# Replacements in an antibody Fv against an archaeal PaREP1/PaREP8 protein

The target is an archaeal PaREP1/PaREP8 family protein from Thermoprotei, or possibly one domain of it.

Target sequence: MYLRLPPRIKVLEALGAIADGRVSVVGEGRCEVMSSEGDKTYTVVVGGGYAYSDDNGTIHRGYVGYPIIACLMAEGKLPVDKELAEKLRGIPWKRLNERYKRYEEVLHHIYAERVIEKGRAEAYIAEVLREVEKMRLRFRKQV

Starting Fv, with heavy (HC) and light (LC) chains each numbered sequentially: VH: QVQLQESGPGLVAPSQSLSITCTVSGFSLTKAPVNWVRQPPGKGLEWLGMINLLGLTYYNSALKSRLSISKDNSKSQVFLKMNSLHTDDTARYYCARERLRYFDYWGQGTTLTVSS VL: DIVLTQSPASLSASVGETVTITCRASGNVYRLLAWYQQKQGKSPQLLVYYASKLADGVPSRFSGSGSGTQYSLKINSLQPEDFGSYYCQHSYDYPFTFGGGTKLEIK

Modelled complex:
Amino acid sequence: MYLRLPPRIKVLEALGAIADGRVSVVGEGRCEVMSSEGDKTYTVVVGGGYAYSDDNGTIHRGYVGYPIIACLMAEGKLPVDKELAEKLRGIPWKRLNERYKRYEEVLHHIYAERVIEKGRAEAYIAEVLREVEKMRLRFRKQV
Amino acid sequence: QVQLQESGPGLVAPSQSLSITCTVSGFSLTKAPVNWVRQPPGKGLEWLGMINLLGLTYYNSALKSRLSISKDNSKSQVFLKMNSLHTDDTARYYCARERLRYFDYWGQGTTLTVSS
Amino acid sequence: DIVLTQSPASLSASVGETVTITCRASGNVYRLLAWYQQKQGKSPQLLVYYASKLADGVPSRFSGSGSGTQYSLKINSLQPEDFGSYYCQHSYDYPFTFGGGTKLEIK
Repeated sequence: MYLRLPPRIKVLEALGAIADGRVSVVGEGRCEVMSSEGDKTYTVVVGGGYAYSDDNGTIHRGYVGYPIIACLMAEGKLPVDKELAEKLRGIPWKRLNERYKRYEEVLHHIYAERVIEKGRAEAYIAEVLREVEKMRLRFRKQV
Repeated sequence: QVQLQESGPGLVAPSQSLSITCTVSGFSLTKAPVNWVRQPPGKGLEWLGMINLLGLTYYNSALKSRLSISKDNSKSQVFLKMNSLHTDDTARYYCARERLRYFDYWGQGTTLTVSS
Repeated sequence: DIVLTQSPASLSASVGETVTITCRASGNVYRLLAWYQQKQGKSPQLLVYYASKLADGVPSRFSGSGSGTQYSLKINSLQPEDFGSYYCQHSYDYPFTFGGGTKLEIK
């Protein structure tokens, strides 16, 4: 089963996880990713055109969840915008996603609060999603 | 197998600058952050700052203007630089590996004395 | 910056006793709180992370608890090797900060 591309905000959630220190590379293609609330740690396995993560988006929505994207960023397989990452530190992703109901509203809030130039952020998101699309990732847990 | 070891000058005069090197083994600096912590004689622990796997840095608010942390991934080294030293900067300086925001491995520390 | 206040600053207890050390945060740290043990002349060692999870190799007589702004470290059946200093540390947001420490002395 091929994983779909995620909603655009998930690229920024992944970059934020890097900036927050919530990503730990524990082996080749293996990561632990802590949720923004700190109450859950996702297990990520990527390799050979396959990906696994136990986050809700990957498991229940069938797209490349932000923990997978974050793991790929941490392993140098996806581009990282360091200046944008610094602005994304400490965002309460779960609370914002619950408050605004639509991802576009959450993005608008973040760009305004963190003084992020929209054109730069959207160009970065597009670049990351193009690279993820080229990977043609299939869902599978590898042990 | 994970090891961190600090090395520094030991003794430095006031107003001068400090450079301490943390040499790591058993893990890659591209995969884990490193934090700096100091401990004045007989006192508690004070977090100084960190450098993450991407090279982003964060610093202690009170010391930010005097601190610089950098690294060389190919040499497995992290550098702590501090300017305008005071005698109050006399302490044991540690580097520590961060895993999911906690410090799972520490170096043995190196003592800095700031004295004329 | 979040300030961590540890209590007590020092504590004397006998082998076999149970002791509790507390850590109060000036703001919610959402259980992103760790405890470190430092024996005299040694580097700190991680005991507890995420408020209540034991680090590898830590004896089960140690336990952490708490949420919000109030956290505790409990040592059941105190042993001679537990003598030393204990520090809480939050990792909710930068800057990270440590508590002032608790020195545990054996009677």

Every structure here, and every gain, loss or lack of change in binding, is estimated by computation rather than measured.

## HC R99E

Problem: The starting design is the first reference. Its HC R99, in CDR-H3, forms a salt bridge with target E32. What does glutamate do here?

Solution: Predicted affinity is far lower, and the mutant cannot be placed reliably on the target. The likely cause is that an attraction to target E32 becomes a repulsion between two acids.

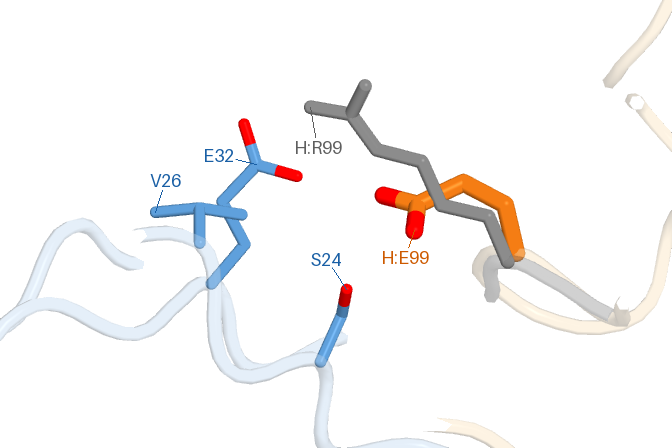
HC R99E is laid onto the reference pose near target S24, V26 and E32, with the old side chain gray, the new one orange and target residues blue. Dashes in these pictures mark polar contacts in a single prediction; the discussion ignores those that don't recur across predictions.

## HC K31Y, HC R99T and LC Y30F

Problem: HC K31 in CDR-H1 rests on target V25, HC R99 pairs with target E32, and LC Y30 in CDR-L1 contacts and hydrogen-bonds to target R95. How do tyrosine, threonine and phenylalanine fare?

Solution: The combination is predicted to be severely damaging, and no dependable pose emerges. Losing the positive charge at HC 99 may contribute, but the three effects cannot be separated.

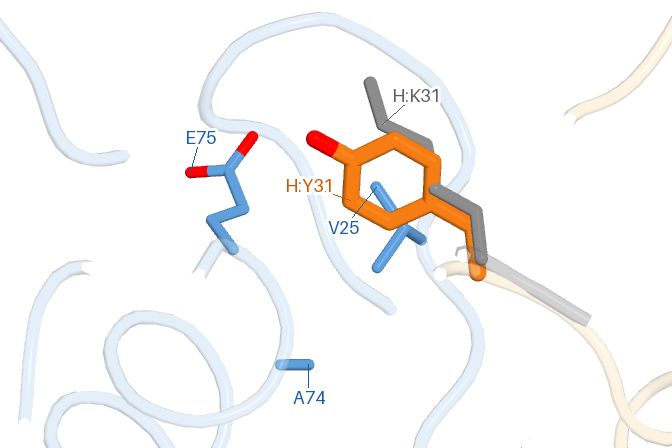
HC K31Y is overlaid on the reference pose beside target V25, A74 and E75.

## HC L53I, HC R99G and HC R101T

Problem: HC L53 in CDR-H2 touches target A74, and HC R99 bridges to target E32. HC R101 in CDR-H3 lies against target D20 and R22, hydrogen-bonding to the D20 backbone. What follows from replacing all three?

Solution: This is a much poorer predicted binder, with no trustworthy pose. Removing two arginines and introducing a flexible glycine may disturb both the charge and shape of CDR-H3, though no single replacement can be blamed.

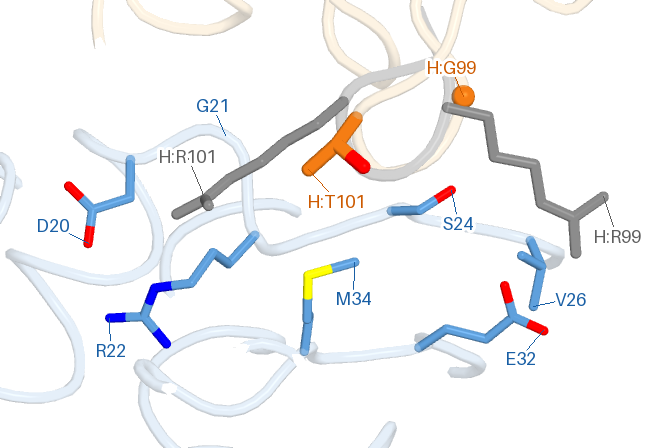
HC R101T and R99G are superimposed on the reference pose near target D20, R22 and E32.

## LC Y94E

Problem: LC Y94 in CDR-L3 leans on target R89. How does an acid compare with the ring?

Solution: Predicted binding is reduced. LC E94 forms a salt bridge with target R89, but neighboring LC D93 loses its own. The mutant seems to trade one ion pair for another while giving up aromatic packing.

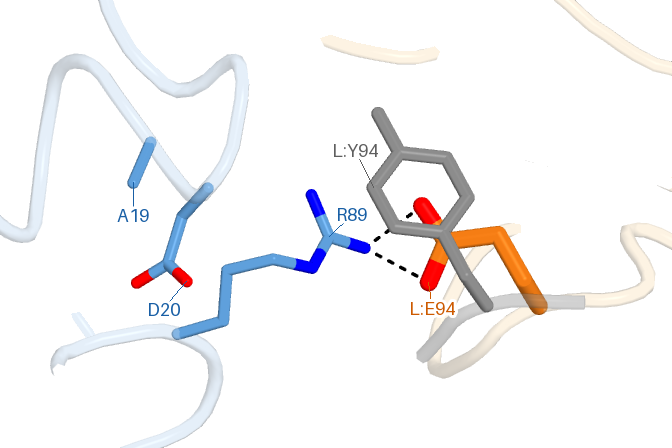
LC Y94E is shown with target A19, D20 and R89.

## HC R101K

Problem: HC R101 hydrogen-bonds to the backbone of target D20 and sits against the positively charged target R22. What happens with lysine?

Solution: The replacement is computed to be favorable, and this mutant becomes the reference. HC K101 touches target G21 in place of the former contacts. Easing the repulsion from target R22 plausibly outweighs the lost hydrogen bond.

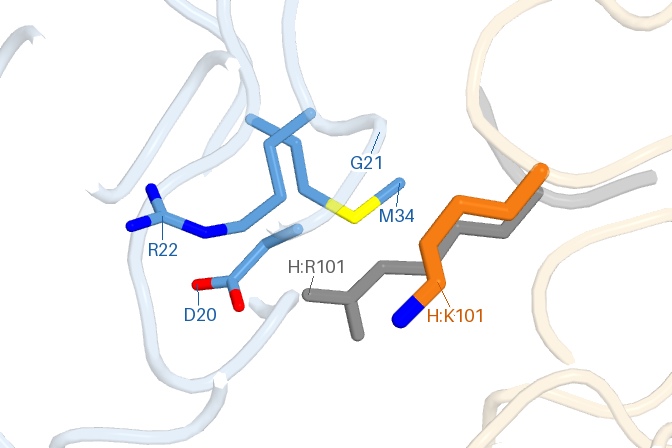
HC R101K appears beside target D20, G21, R22 and M34.

## HC L56E

Problem: HC L56 in CDR-H2 only grazes target K82 and E86. Does glutamate change anything?

Solution: Predicted binding is sharply reduced. HC E56 brushes target K82 without forming a salt bridge. Such faint contacts do not explain so large an effect, although repulsion from target E86 or the cost of stripping water from a charge could play a part.

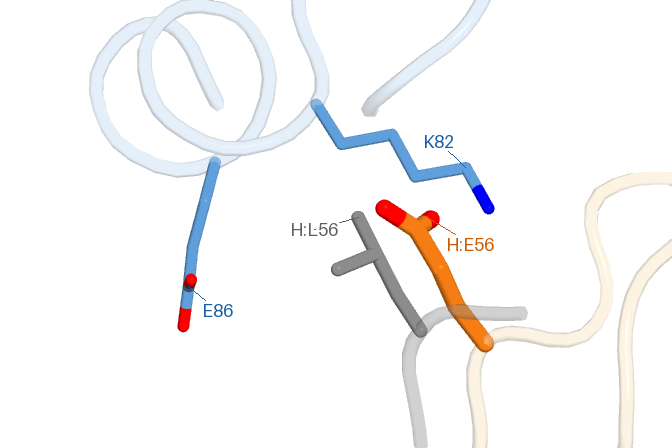
HC L56E is drawn with target K82 and E86.

## HC P33I

Problem: HC P33 in CDR-H1 has no consistent contact with the target. What is the effect of isoleucine?

Solution: Predicted affinity is much higher, so HC P33I joins HC R101K in the reference. HC I33 settles against target G21, and HC L53 gains contact with target I18. Glycine leaves its backbone accessible to a branched side chain, and removing proline may also let the binder's loop adjust.

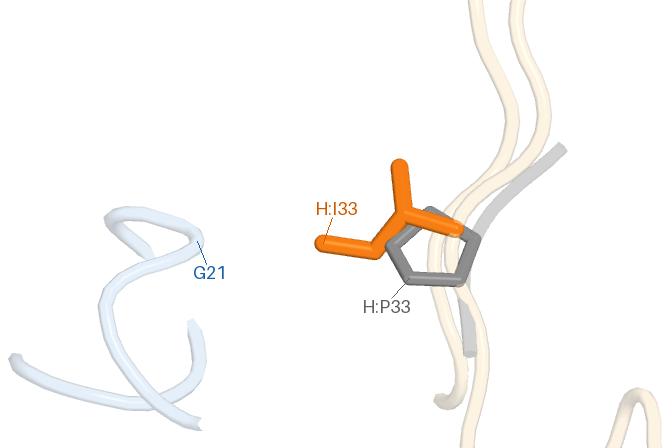
HC P33I is shown next to target G21.

## HC L54F, HC R99K and LC Y30K

Problem: HC L54 in CDR-H2 contacts target I18 and V80 and makes a backbone hydrogen bond to target K82. HC R99 still pairs with target E32, while LC Y30 now lacks a steady partner. How do phenylalanine and two lysines compare?

Solution: Together they are predicted to be advantageous, and all three enter the reference. HC F54 keeps the leucine's interactions and adds packing against target K82. LC K30 forms a salt bridge with target E37, whereas HC K99 only skims target S24, V26 and E32. Elsewhere, LC L32 reaches target M34 and HC L53 leaves target I18.

The larger nonpolar surface and new ion pair may both help, but neither is tested alone. The salt bridge at HC 99 appears dispensable here, where the positive charge is retained.

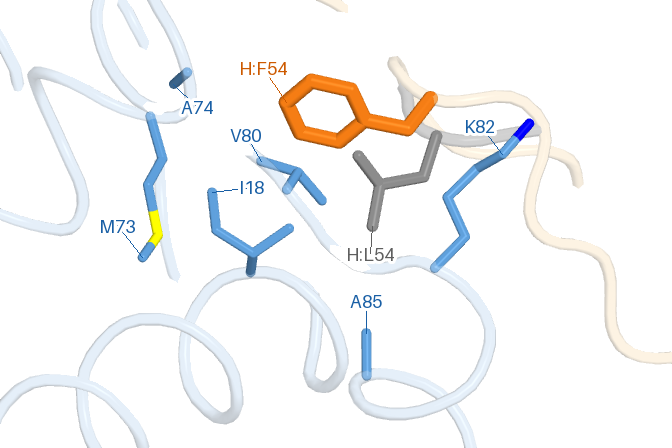
HC L54F is shown among target I18, M73, A74, V80, K82 and A85.

## HC F54S

Problem: HC F54 covers target I18, V80 and K82, with a backbone hydrogen bond to K82. What does a small polar serine do?

Solution: The mutant is a poorer predicted binder. HC S54 retains only the packing against target K82. New contacts from HC I33 to target G21 and HC L56 to target A19 apparently do not compensate, suggesting that this nonpolar patch needs a sizable hydrophobic partner.

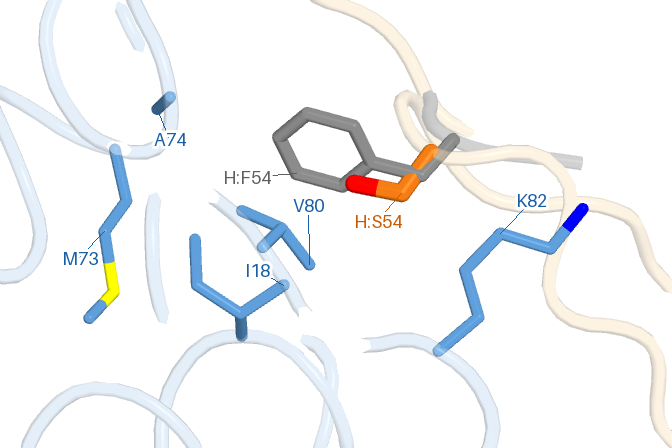
HC F54S appears with target I18, V80 and K82.

## HC G55S

Problem: HC G55 in CDR-H2 makes no lasting contact with the target. Does adding a side chain matter?

Solution: Predicted binding is essentially unchanged, and the reference keeps glycine. HC S55 also finds no steady partner, so the loop probably has room for it but gains nothing.

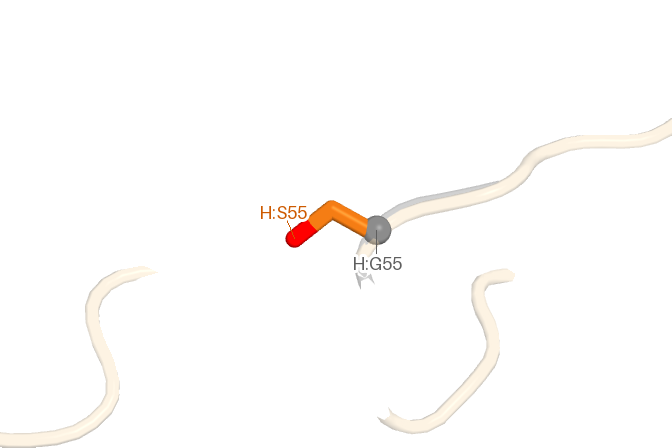
HC G55S is shown with no target residue close enough to draw.

## HC G55S, HC L56F and HC Y58R

Problem: In CDR-H2, HC G55 has no steady contact, HC L56 now rests on target K82 and E86, and HC Y58 lies against target R89. What do serine, phenylalanine and arginine do together?

Solution: The set is computed to be unfavorable. HC S55 grazes target K82, and HC F56 contacts target K82 and A85, while HC F54 stops packing against K82. HC R58 gains a salt bridge with target E86 but also lies against target R89. That meeting of like charges and the disturbed packing may outweigh the new bridge.

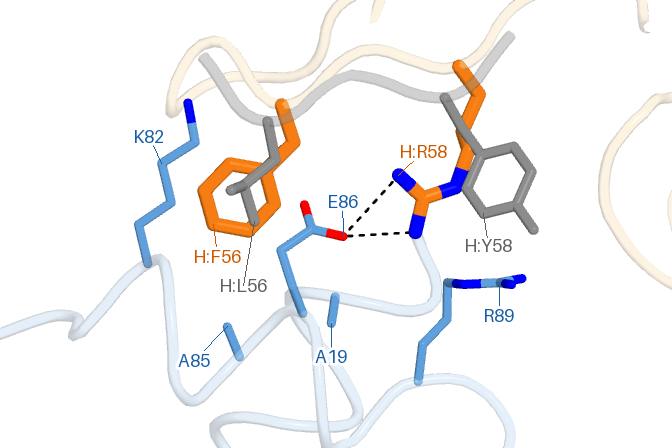
HC L56F and Y58R are drawn with target K82, A85, E86 and R89.

## HC L56F

Problem: HC L56 touches target K82 and E86. How does phenylalanine fare on its own?

Solution: Predicted affinity is lower. HC F56 contacts target K82 and A85, and LC Y94 picks up target R89, but HC F54 loses both its packing and its backbone hydrogen bond with target K82. The two nearby rings may compete for the same lysine in this setting.

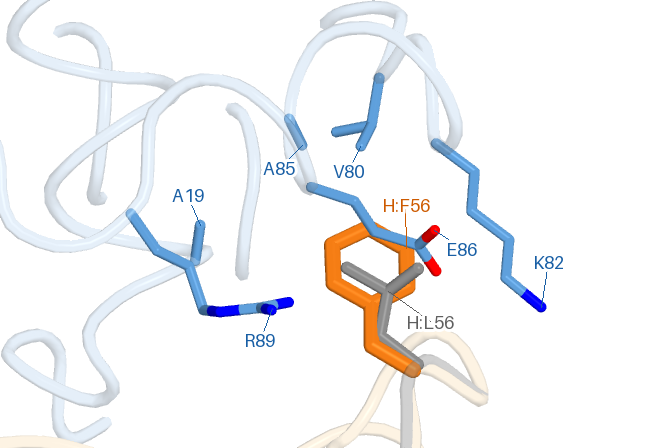
HC L56F is shown near target K82, A85 and E86.

## HC L53M

Problem: HC L53 sits against target A74. What does the longer, more flexible methionine do?

Solution: It is predicted to be tolerated, with no clear gain, and the reference stands. HC M53 keeps the contact with target A74, while LC Y94 gains one with target R89. Either nonpolar side chain seems able to cover the alanine's methyl group.

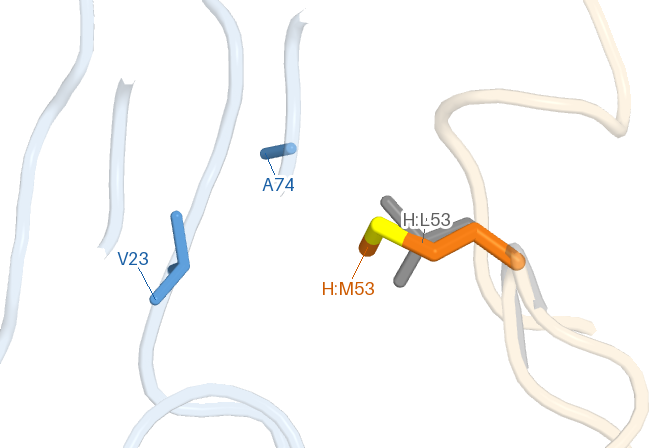
HC L53M appears beside target V23 and A74.

## HC L100F

Problem: HC L100 in CDR-H3 contacts target R22, V23, S24, E32 and M34. What happens with an aromatic ring here?

Solution: The replacement is computed to be strongly unfavorable. HC F100 keeps most of those neighbors but loses target V23 and reaches target T41. This modest shift hardly accounts for the size of the effect. Perhaps the flat ring cannot seat as closely as branched leucine.

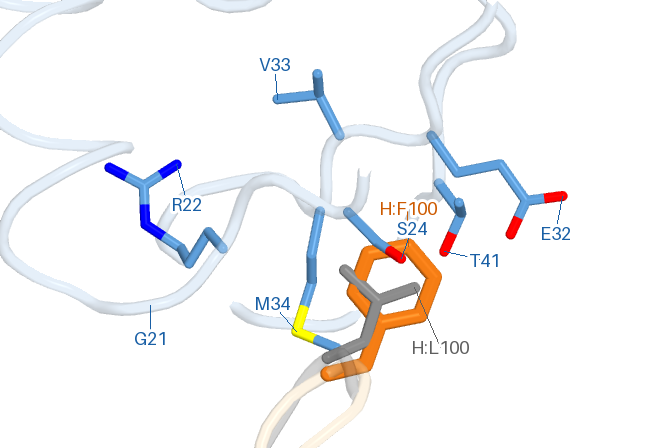
HC L100F is shown among target R22, S24, E32, M34 and T41.

## HC N52L, HC G55S and HC L56F

Problem: HC N52 in CDR-H2 lightly touches target I18, HC G55 lacks a steady partner, and HC L56 meets target K82 and E86. What is the net effect of leucine, serine and phenylalanine?

Solution: Predicted binding is about the same, so the reference is retained. HC L52 contacts target G21, HC S55 brushes target K82, and HC F56 spreads across target I18, A19, K82, A85 and E86. HC I33 regains target G21, and HC Y58 hydrogen-bonds to target R89 and the A19 backbone, although HC F54 loses its packing on target K82. The added contacts may offset the penalty seen with HC L56F alone.

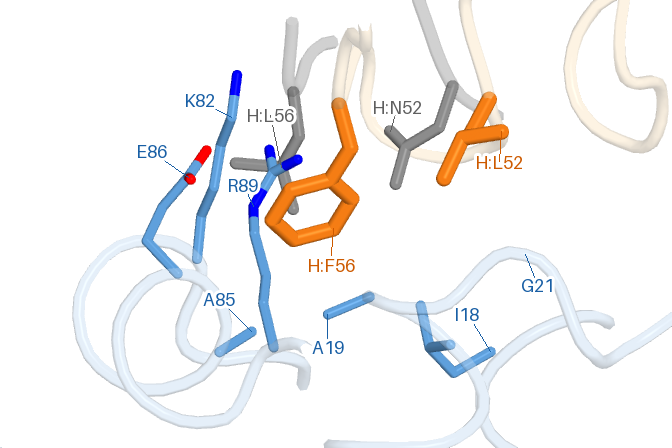
HC L56F and N52L are drawn with target I18, A19, G21, K82, A85 and E86.

## HC E98K, HC L100A and LC Y50R

Problem: HC E98 in CDR-H3 just reaches target G21, HC L100 lies among target R22, V23, S24, E32 and M34, and LC Y50 in CDR-L2 rests on target G38. How do lysine, alanine and arginine fare?

Solution: Predicted affinity is far lower, and the bound arrangement is uncertain. Alanine probably leaves the leucine's site underfilled, but the two charge changes could also be responsible.

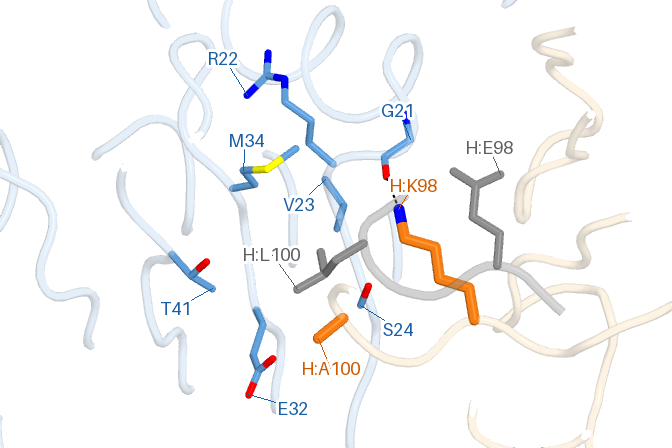
HC L100A and E98K are laid onto the reference pose near target G21, R22, V23, S24, E32 and M34.

## The resulting design and its lessons

The best design overall carries HC P33I, HC L54F, HC R99K, HC R101K and LC Y30K. It is a far better predicted binder than the start, and its interface is modelled with confidence.

Final sequence: VH: QVQLQESGPGLVAPSQSLSITCTVSGFSLTKAIVNWVRQPPGKGLEWLGMINLFGLTYYNSALKSRLSISKDNSKSQVFLKMNSLHTDDTARYYCAREKLKYFDYWGQGTTLTVSS VL: DIVLTQSPASLSASVGETVTITCRASGNVKRLLAWYQQKQGKSPQLLVYYASKLADGVPSRFSGSGSGTQYSLKINSLQPEDFGSYYCQHSYDYPFTFGGGTKLEIK

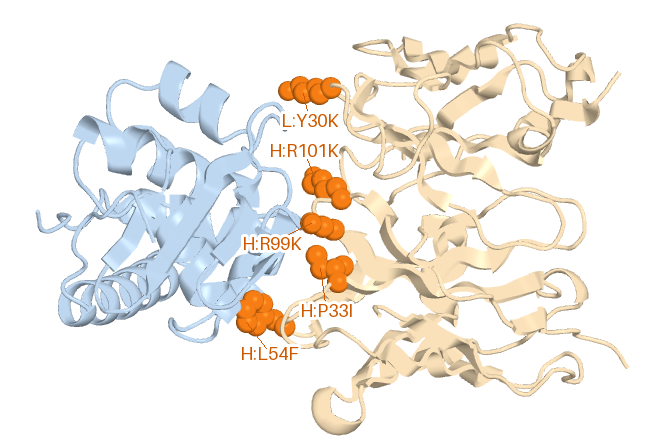
The whole final complex has the target in pale blue, the binder in pale orange and the side chains that differ from the start as orange spheres.

The predictions favor two hydrophobic anchors: leucine at HC 100, against target R22, V23, S24, E32 and M34, and a large nonpolar residue at HC 54, over target I18, V80 and K82. Around them, they favor leucine at HC 56 and accept leucine or methionine at HC 53. Tyrosines at HC 58 and LC 50 contact target R89 and G38, though neither is replaced alone.

Isoleucine is strongly preferred to proline at HC 33. Its contact with target G21 does not persist in the final design, so the benefit may lie in loop shape. Lysine is preferred to arginine at HC 101, where it ends up against target M34. A positive residue at HC 99 appears to suit target E32, and lysine at LC 30 pairs with target E37 as part of a favorable combination.

The predictions argue against glutamate at HC 56, HC 99 or LC 94, serine at HC 54, and phenylalanine at HC 100 or, on its own, at HC 56. They also caution against adding a salt bridge that displaces an existing one or brings like charges together.